# Mutating a helical minibinder against a bacterial HEPN domain protein

The starting design is a helical minibinder of 83 residues, modelled against a HEPN domain-containing protein from bacteria. Every structure and outcome described here is a prediction, and none rests on a binding measurement.

Target sequence, which may be one domain of the protein: MDPNNYKDWLDIANERAADADGILKNRSQSIGSVYMAGYAIECSLKALLRYRNKPFPKHGNQGHNLRGLWKAAEFSVTDIRDSTGAKTFFIDKWDTSLRYQLTCNSSLTMAELVNGAKQLTGYIQSQIRRQSGRRR

Starting binder sequence: SDGKLEDLAENFFFYGPKEFFDYVSETIESLSKSVKSKDDKKKLKEARKKLKELKKLIKKDWSKNIERQLDLIDEIVDLLEDI

Folding the sequences together gives this model.
């Protein structure tokens, strides 16, 4: 069943984040954690876009295009403070082909990459909170 | 200078938590040297406690605690700006 409103997308994002944490904890070198973390970001972006009543691709390669969703959310890549490259990995290199790979094309550990995803999802979700009339 | 705490709070995740932690720790340290009133000393103690809780929460599963993290960030800012 496709998510209907922004809260449904947030619930899915949080489930994928929990999946990423669970995989990382039990299989610290598995690409599965990074794969799920990318979906946590995707669903967080879709939640924000739904909250703003903006269209986005729900299916296919464009629905999983994190760079496209990031741009649709009107976020700038140049404003990312990303000393490790973990956040930009998800914007630039993450895609669904990772499900066919054993490793990421990155010098970062799976834990470092998942931490970057934590920061991206936190930022995205804080934007929903700010725009809903809550404090920050 | 002014508004930096607000900026770091609004961009906590985007800049990375360390930026906020370092600035808040420095602010608490600086204020602790000059604060006289009992009420302000209590606010500093509370801010230290909340900062410690926030540091613990960011190490746990991110999905379970993000709303509490945002609440703590807001509360820390409110306490320090009230001094």
């Amino acid at each position: 069943m496709d998510p209907n409103n922004y809260k449904d997308w947030l619930d899915i994002a949080n489930e994928r984040a929990a999946d990423a944490d669970g995989i990382l904890k039990n299989r610290s070198q598995s690409i599965g954690s990074v794969y799920m973390a990318g979906y946590a970001i995707e669903c967080s972006l879709k939640a924000l876009l739904r909250y703003r009543n903006k269209p986005f691709p729900k299916h296919g390669n464009q629905g999983h295009n994190l760079r496209g969703l990031w741009k649709a959310a009107e976020f700038s890549v140049t404003d990312i403070r990303d000393s490790t490259g973990a956040k930009t990995f998800f914007i630039d290199k993450w895609d669904t082909s990772l499900r066919y790979q054993l490793t990421c094309n990155s010098s970062l550990t799976m834990a470092e990459l998942v931490n970057g995803a934590k920061q991206l999802t936190g930022y995205i979700q804080s934007q929903i909170r700010r725009q809903s009339g809550r404090r920050r | 200078s002014d508004g930096k705490l607000e900026d770091l709070a609004e961009n906590f995740f985007f800049y990375g938590p360390k930026e906020f932690f370092d600035y808040v720790s420095e602010t608490i340290e600086s204020l602790s040297k000059s604060v006289k009133s009992k009420d302000d000393k209590k606010k500093l103690k509370e801010a230290r406690k909340k900062l410690k809780e926030l540091k613990k929460l960011i190490k746990k599963d991110w999905s379970k605690n993000i709303e509490r993290q945002l609440d703590l960030i807001d509360e820390i800012v409110d306490l320090l700006e009230d001094i």

The binder meets a largely helical surface, mainly through its first and fourth helices. On helix 1, Phe13 lies against the target's Gln119, Gly122 and Tyr123, while Phe14 reaches a patch that includes the target's Trp70 and Ile80. The binder's Tyr15 and Glu19 both meet Arg81 in a target loop.

Helix 4 begins with Trp62 and Ser63 near the target's Ala17 and continues with Ile66 and Leu70 along the target helix that carries Gly122. Its acidic residues form salt bridges with arginines near the target's C-terminus.

## Round 1: I66M

With I66M in helix 4, the binder scores about level with the starting design. Ile66 touches the target's Gly122 and Gln125, whereas the unbranched, more flexible methionine touches only Gly122. Either hydrophobic side chain appears acceptable here, and the starting design stays in place.

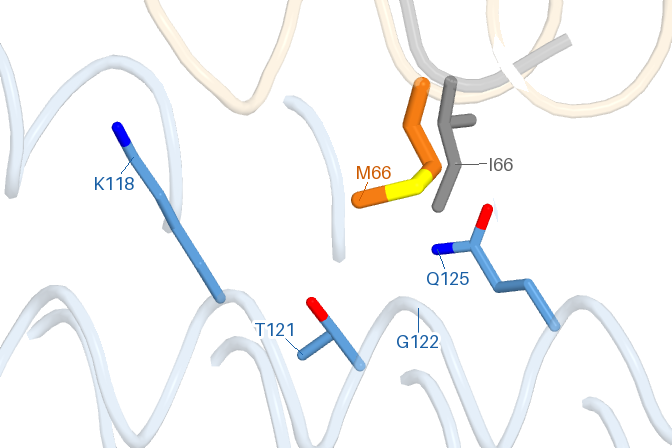
Close-up of I66M, with the old side chain in gray, the new one in orange, and the target's Lys118, Thr121, Gly122 and Gln125 in blue. The close-ups each come from a single predicted structure, whose polar contacts are dashed; the text counts only contacts that most of the models share.

## Round 2: E10D, Y15N and I66M

Combining E10D and Y15N in helix 1 with I66M gives a design predicted to bind far more tightly than the start. Glu10 rests against the target's Arg130; the shorter Asp10 keeps that contact and forms salt bridges with Arg130 and Arg135. Asn15 lies against the target's Arg81, as the bulkier tyrosine does, and Met66 again touches Gly122.

Nearby, the binder's Phe13 trades the target's Tyr123 for Lys118, and Phe14 adds packing against the target's Lys87. Better charge pairing may contribute, but no single mutation can take the credit, and I66M alone makes little difference. All three are carried forward.

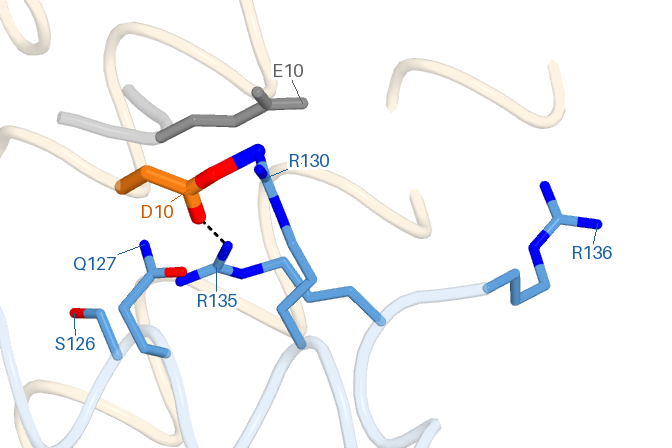
E10D beside the target's Ser126, Gln127, Arg130, Arg135 and Arg136.

## Round 3: D61P

D61P, in the loop before helix 4, is expected to help. Asp61 forms a salt bridge with the target's Lys25, but it also puts a negative charge close to the target's Asp21. Proline gives up the bridge and stays against Asp21 without the repulsion. An unfavorable approach between the binder's Lys64 and the target's Lys25 disappears too.

Relief of these like-charge pairs is a plausible reason, and the proline ring may also steady the loop. Pro61 joins the best design so far.

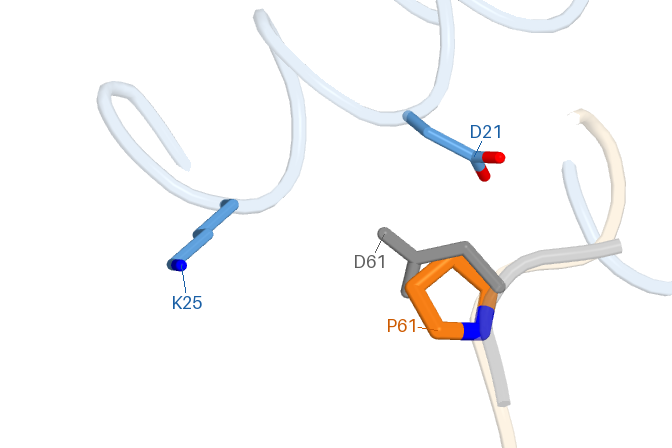
D61P with the target's Asp21 and Lys25.

## Round 4: N15I

N15I scores far below the best design so far. Asn15 sits against the target's Arg81, which isoleucine hardly reaches. The neighboring Phe14 loses its contact with the target's Ile80 and its backbone hydrogen bond with Lys87, while the binder's Phe13 leaves Lys118. A branched, nonpolar side chain seems to suit this spot poorly and to unsettle the aromatic residues beside it. Asn15 stays.

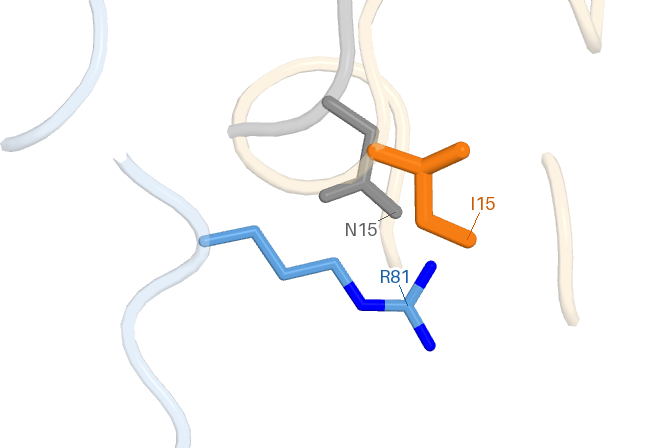
N15I next to the target's Arg81.

## Round 5: E6H, S63D and D71A

Together, E6H in helix 1 and S63D and D71A in helix 4 are expected to hurt badly. His6 touches the target's Arg135 but lacks the salt bridge that Glu6 makes with Arg130. Ala71 likewise gives up a bridge to the target's Arg129. Asp63 replaces one of serine's hydrogen bonds to the target's Asp21 with a close pair of negative charges.

Each change looks electrostatically unfavorable, though their shares of the loss cannot be separated. None is kept.

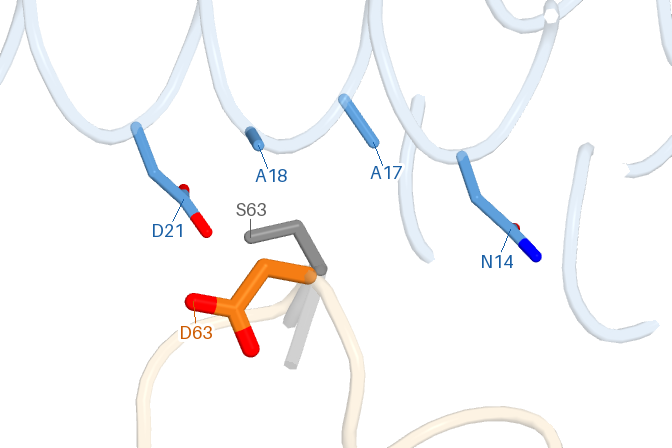
S63D among the target's Asn14, Ala17, Ala18 and Asp21.

## Round 6: S63T

The S63T variant is predicted to bind far more weakly than the best design so far. Threonine preserves the packing against the target's Ala17 and Ala18 and the backbone hydrogen bond with Asp21, but serine's additional hydrogen bond to Asp21 is lost. The binder's Phe13 also parts from the target's Lys118.

Both side chains carry a hydroxyl, so threonine's extra methyl group may keep it from pointing the same way in this close space. Ser63 is retained.

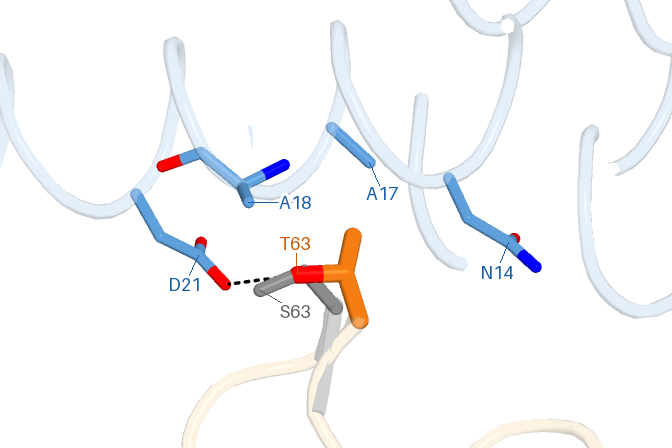
S63T facing the target's Asn14, Ala17, Ala18 and Asp21.

## Round 7: P61S

P61S scores below the best design so far. Proline rests against the target's Asp21, whereas serine only grazes it. Since serine is also uncharged, removing the negative charge of Asp61 is probably only part of proline's advantage. Its shape or its restraint of the loop may matter as well, and Pro61 remains.

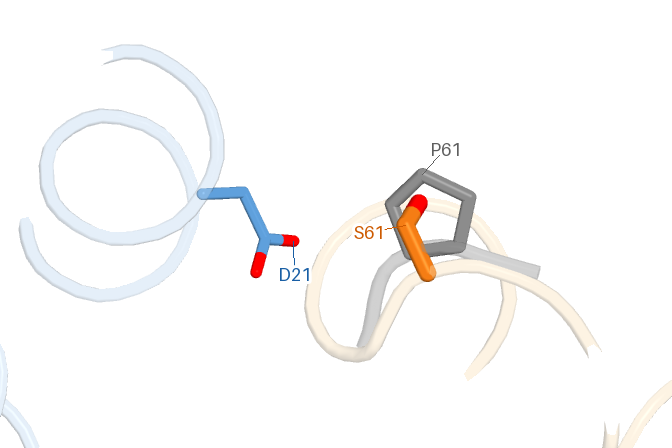
P61S near the target's Asp21.

## Round 8: D10P

A large loss in binding is predicted for D10P. Proline still touches the target's Arg130, and a backbone hydrogen bond with Ser126 appears, but the salt bridge to Arg130 is gone. Proline also lacks the amide hydrogen used in helical hydrogen bonding, so a residue that suits the binder's loop may strain helix 1. The design keeps Asp10.

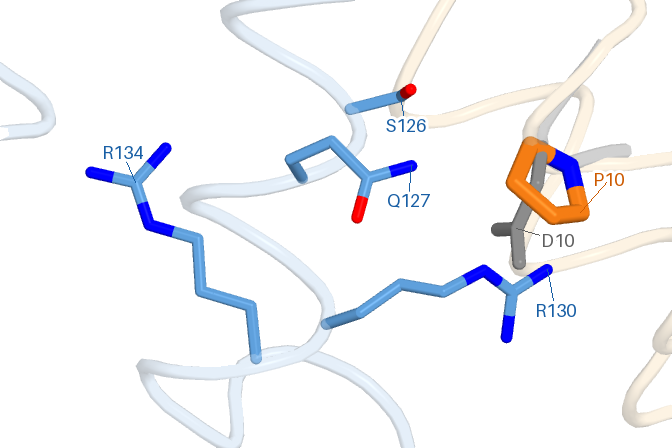
D10P with the target's Ser126, Gln127, Arg130 and Arg134.

## Round 9: I58D

I58D, in helix 3, scores above the best design so far. Ile58 makes a backbone hydrogen bond with the target's Lys118, while Asp58 has no lasting contact with the target. The binder's Trp62 shifts from the target's Val114 and Ala117 toward Asp21, and Met66 picks up the target's Thr121.

These contacts do not clearly explain the gain, though a longer-range attraction to the target's positive charges is possible. Asp58 is carried forward.

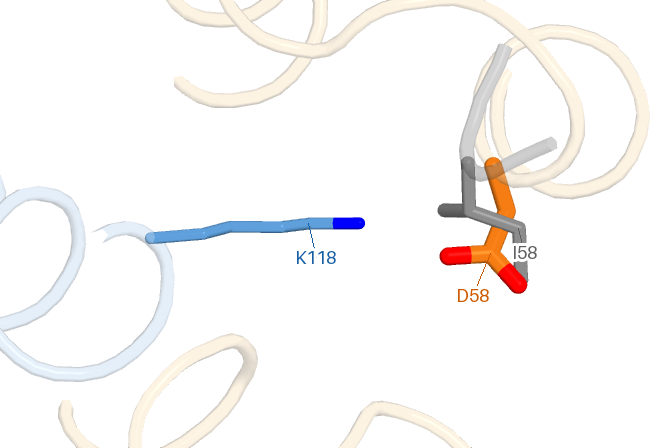
I58D and the target's Lys118.

## Round 10: N15Q

Lengthening the side chain with N15Q is expected to hurt. Glutamine keeps the contact with the target's Arg81 and even adds a hydrogen bond to it, so the contacts do not account for the result. The longer chain may be costlier to hold in place, a reminder that an extra hydrogen bond need not pay off. Asn15 is retained.

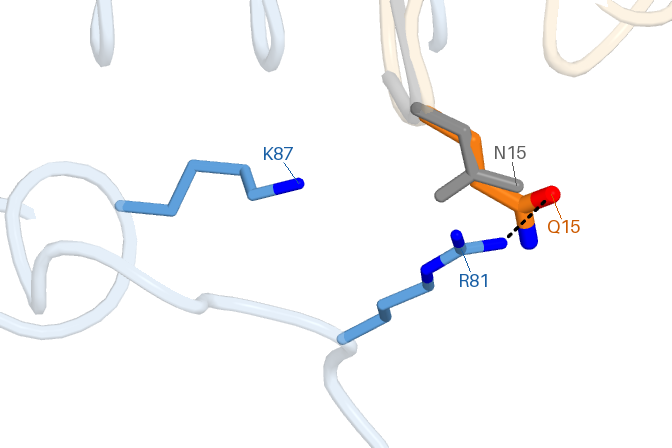
N15Q alongside the target's Arg81 and Lys87.

## Round 11: E67A

E67A, in helix 4, leaves predicted binding about unchanged. Although Glu67 pairs with the target's Arg134 in the starting design, by this stage it only brushes Arg129. Alanine shows a backbone hydrogen bond with that same Arg129. The acidic side chain appears dispensable, but without a gain the mutation is not adopted.

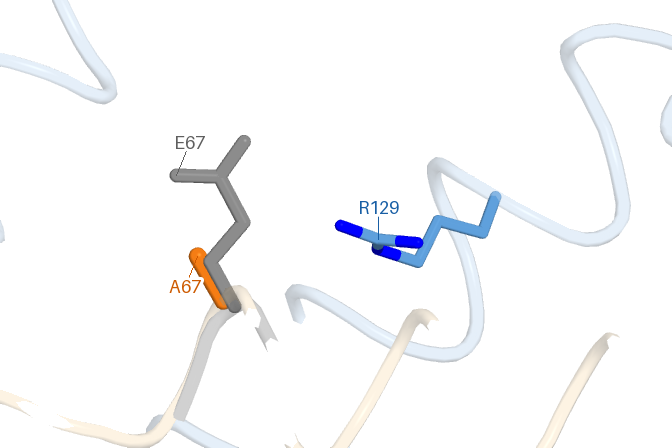
E67A close to the target's Arg129.

## Round 12: D74E

The D74E variant scores on a par with the best design so far. From helix 4, either acid forms a salt bridge with the target's Arg129, and glutamate adds some packing against it. Elsewhere, the binder's Trp62 loses its packing against the target's Asp21. Side-chain length seems to matter little here while the charge pair survives. Asp74 stays.

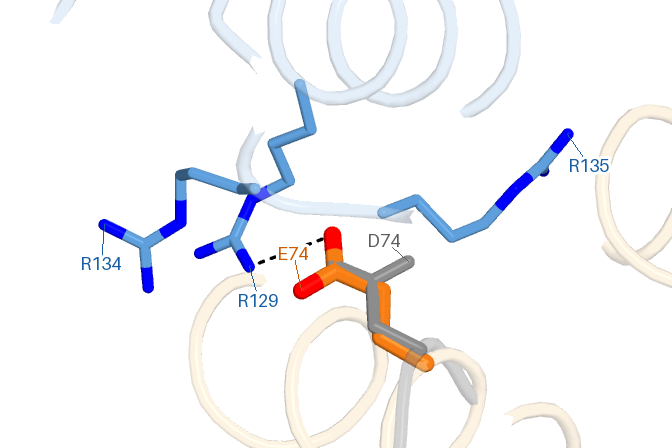
D74E with the target's Arg129, Arg134 and Arg135.

## Round 13: F14Q, P61D and L70I

A design carrying F14Q, P61D and L70I is predicted to bind much more weakly. Phe14 nestles among the target's Trp70, Ile80, Lys87, Leu120 and Tyr123. Glutamine leaves Trp70, Ile80 and Leu120, forming hydrogen bonds with Lys87 and the backbone of Asp79 and Arg81. The target's Arg81 also changes partners, from the binder's Asn15 and Glu19 to Asp7 and Asn11.

Asp61 loses proline's now faint touch on the target's Asp21, while Ile70 keeps the same neighbors as leucine. Withdrawing an aromatic ring from a largely hydrophobic pocket is a likely cost, but P61D also undoes an earlier gain, so the blame cannot be assigned to one mutation. All three are dropped.

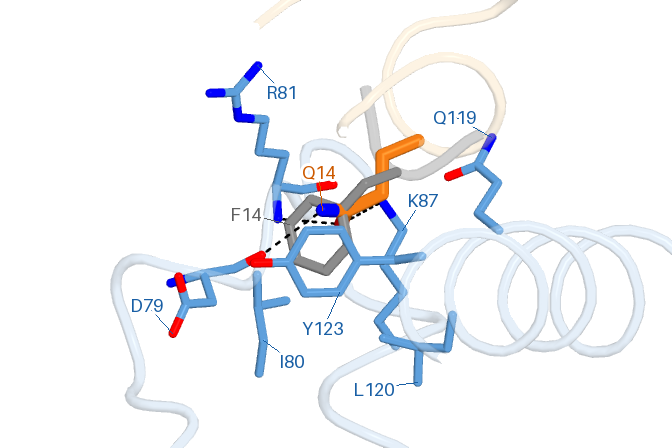
F14Q amid the target's Asp79, Ile80, Arg81, Lys87, Gln119, Leu120 and Tyr123.

## Round 14: L70Q

L70Q, in helix 4, scores below the best design so far. Leucine lies across the target's Gln125, Ser126 and Arg129. Glutamine keeps the Arg129 contact and forms hydrogen bonds with Ser126 and the backbone of Gly122, but no longer covers Gln125.

Polar target residues still offer carbon atoms to pack against, and the new hydrogen bonds may not repay the cost of taking an amide out of water. Leu70 remains.

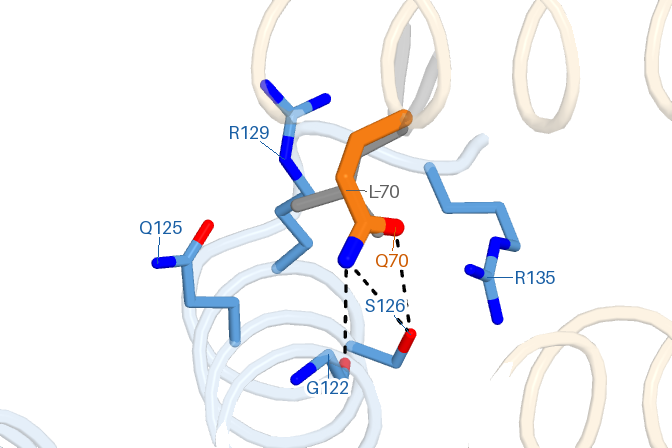
L70Q against the target's Gly122, Gln125, Ser126, Arg129 and Arg135.

## Round 15: F13G

Removing a side chain with F13G is expected to hurt severely. Phe13 covers the target's Lys118 and Gly122, where the absence of a side chain leaves room for a ring. The variant cannot be placed reliably on the target, so its contacts are unknown. Glycine probably both removes useful packing and loosens helix 1. Phe13 is kept.

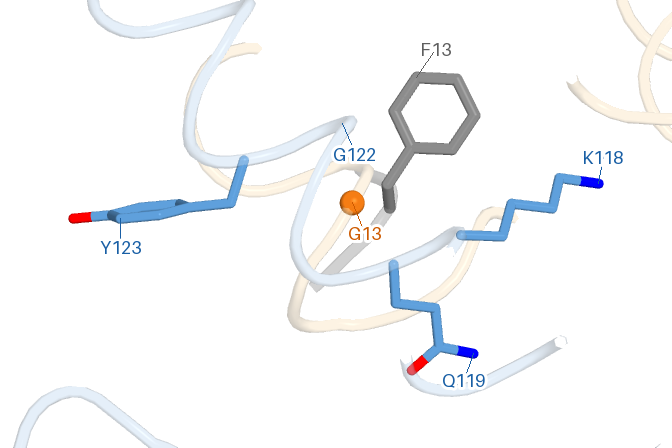
F13G opposite the target's Lys118, Gln119, Gly122 and Tyr123.

## Round 16: L70D

With L70D, the binder scores far below the best design so far. Aspartate forms salt bridges with the target's Arg129 and Arg135 and a hydrogen bond with Ser126, but loses leucine's packing against Gln125 and Ser126. The binder's Asp10, Phe13 and Ser63 lose packing too.

Taken with L70Q, this suggests that the position prefers a nonpolar side chain, a charge being even harder to take out of water than an amide. Leu70 again stays.

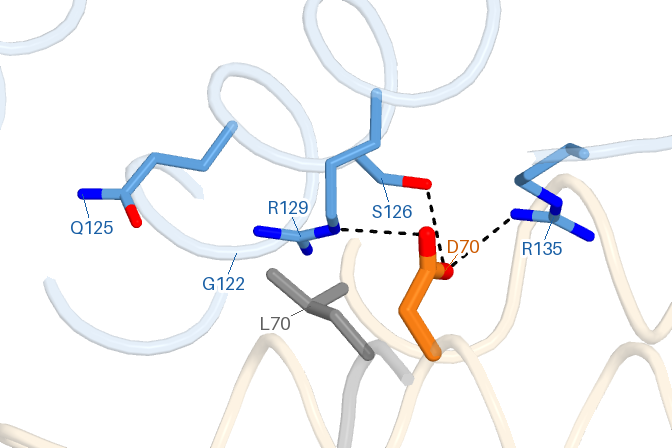
L70D beside the target's Gly122, Gln125, Ser126, Arg129 and Arg135.

## Round 17: D10F, D74G and E81L

The combination of D10F, D74G and E81L is predicted to bind more weakly. Phe10 spreads over the target's Ser126, Gln127 and Arg130 but cannot form aspartate's salt bridge. Gly74 loses the bridge to the target's Arg129 and scarcely meets Arg134. Binder position 81, in helix 4, has no persistent target contact as either glutamate or leucine.

The lost charge pairs may outweigh the added packing, although the effects are not isolated. None of these mutations is adopted.

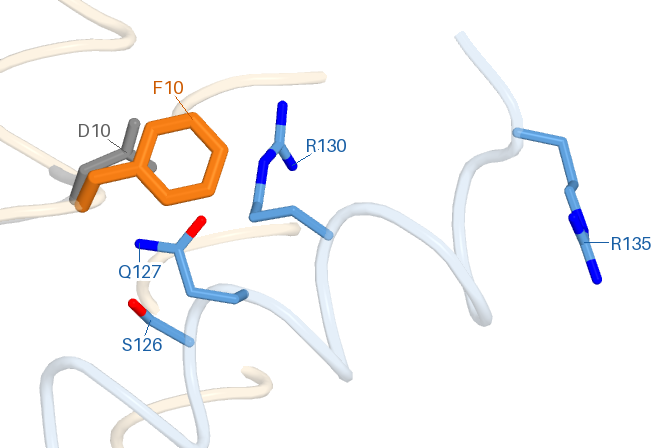
D10F with the target's Ser126, Gln127, Arg130 and Arg135.

## The resulting design

The best design overall is the one from round 9, which carries E10D, Y15N, I58D, D61P and I66M. It scores far above the start, and its interface is predicted with confidence.

Final binder sequence: SDGKLEDLADNFFFNGPKEFFDYVSETIESLSKSVKSKDDKKKLKEARKKLKELKKLDKKPWSKNMERQLDLIDEIVDLLEDI

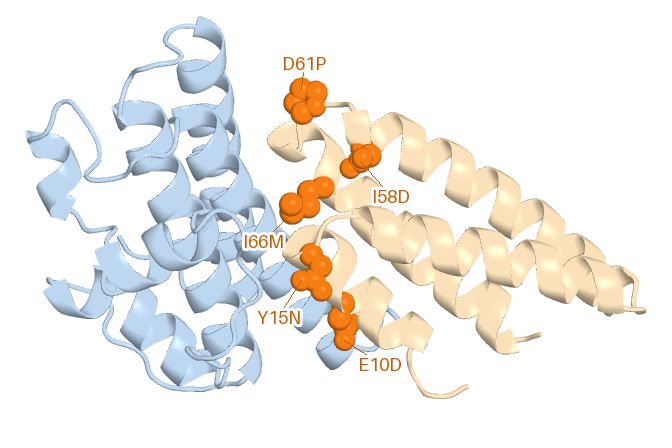
The whole final complex, with the target in pale blue, the binder in pale orange, and the side chains that differ from the start as orange spheres.

## What this target wants from a binder

The predictions favor a nonpolar center. The binder's Phe13 covers the target's Lys118 and Gly122, Phe14 occupies the pocket around the target's Trp70, and Leu70 lies over the target's Gln125 and Ser126. Binder position 66 accepts methionine or isoleucine. Trp62 also makes broad contact, though no round tests a replacement.

Around this center, the favored designs place acids opposite the target's arginines: Glu6 and Asp10 at Arg130, Glu19 at Arg81, and Asp71 and either acid at position 74 at Arg129. Elsewhere on the binder, they have serine at 63 to hydrogen bond with the target's Asp21, a compact asparagine at 15, proline at 61 and aspartate at 58.

The predictions argue against negative charge beside the target's Asp21, polar side chains at binder position 70, proline at 10, and loss of the helix 1 phenylalanines. Even conservative enlargements at binder positions 15 and 63 are expected to hurt.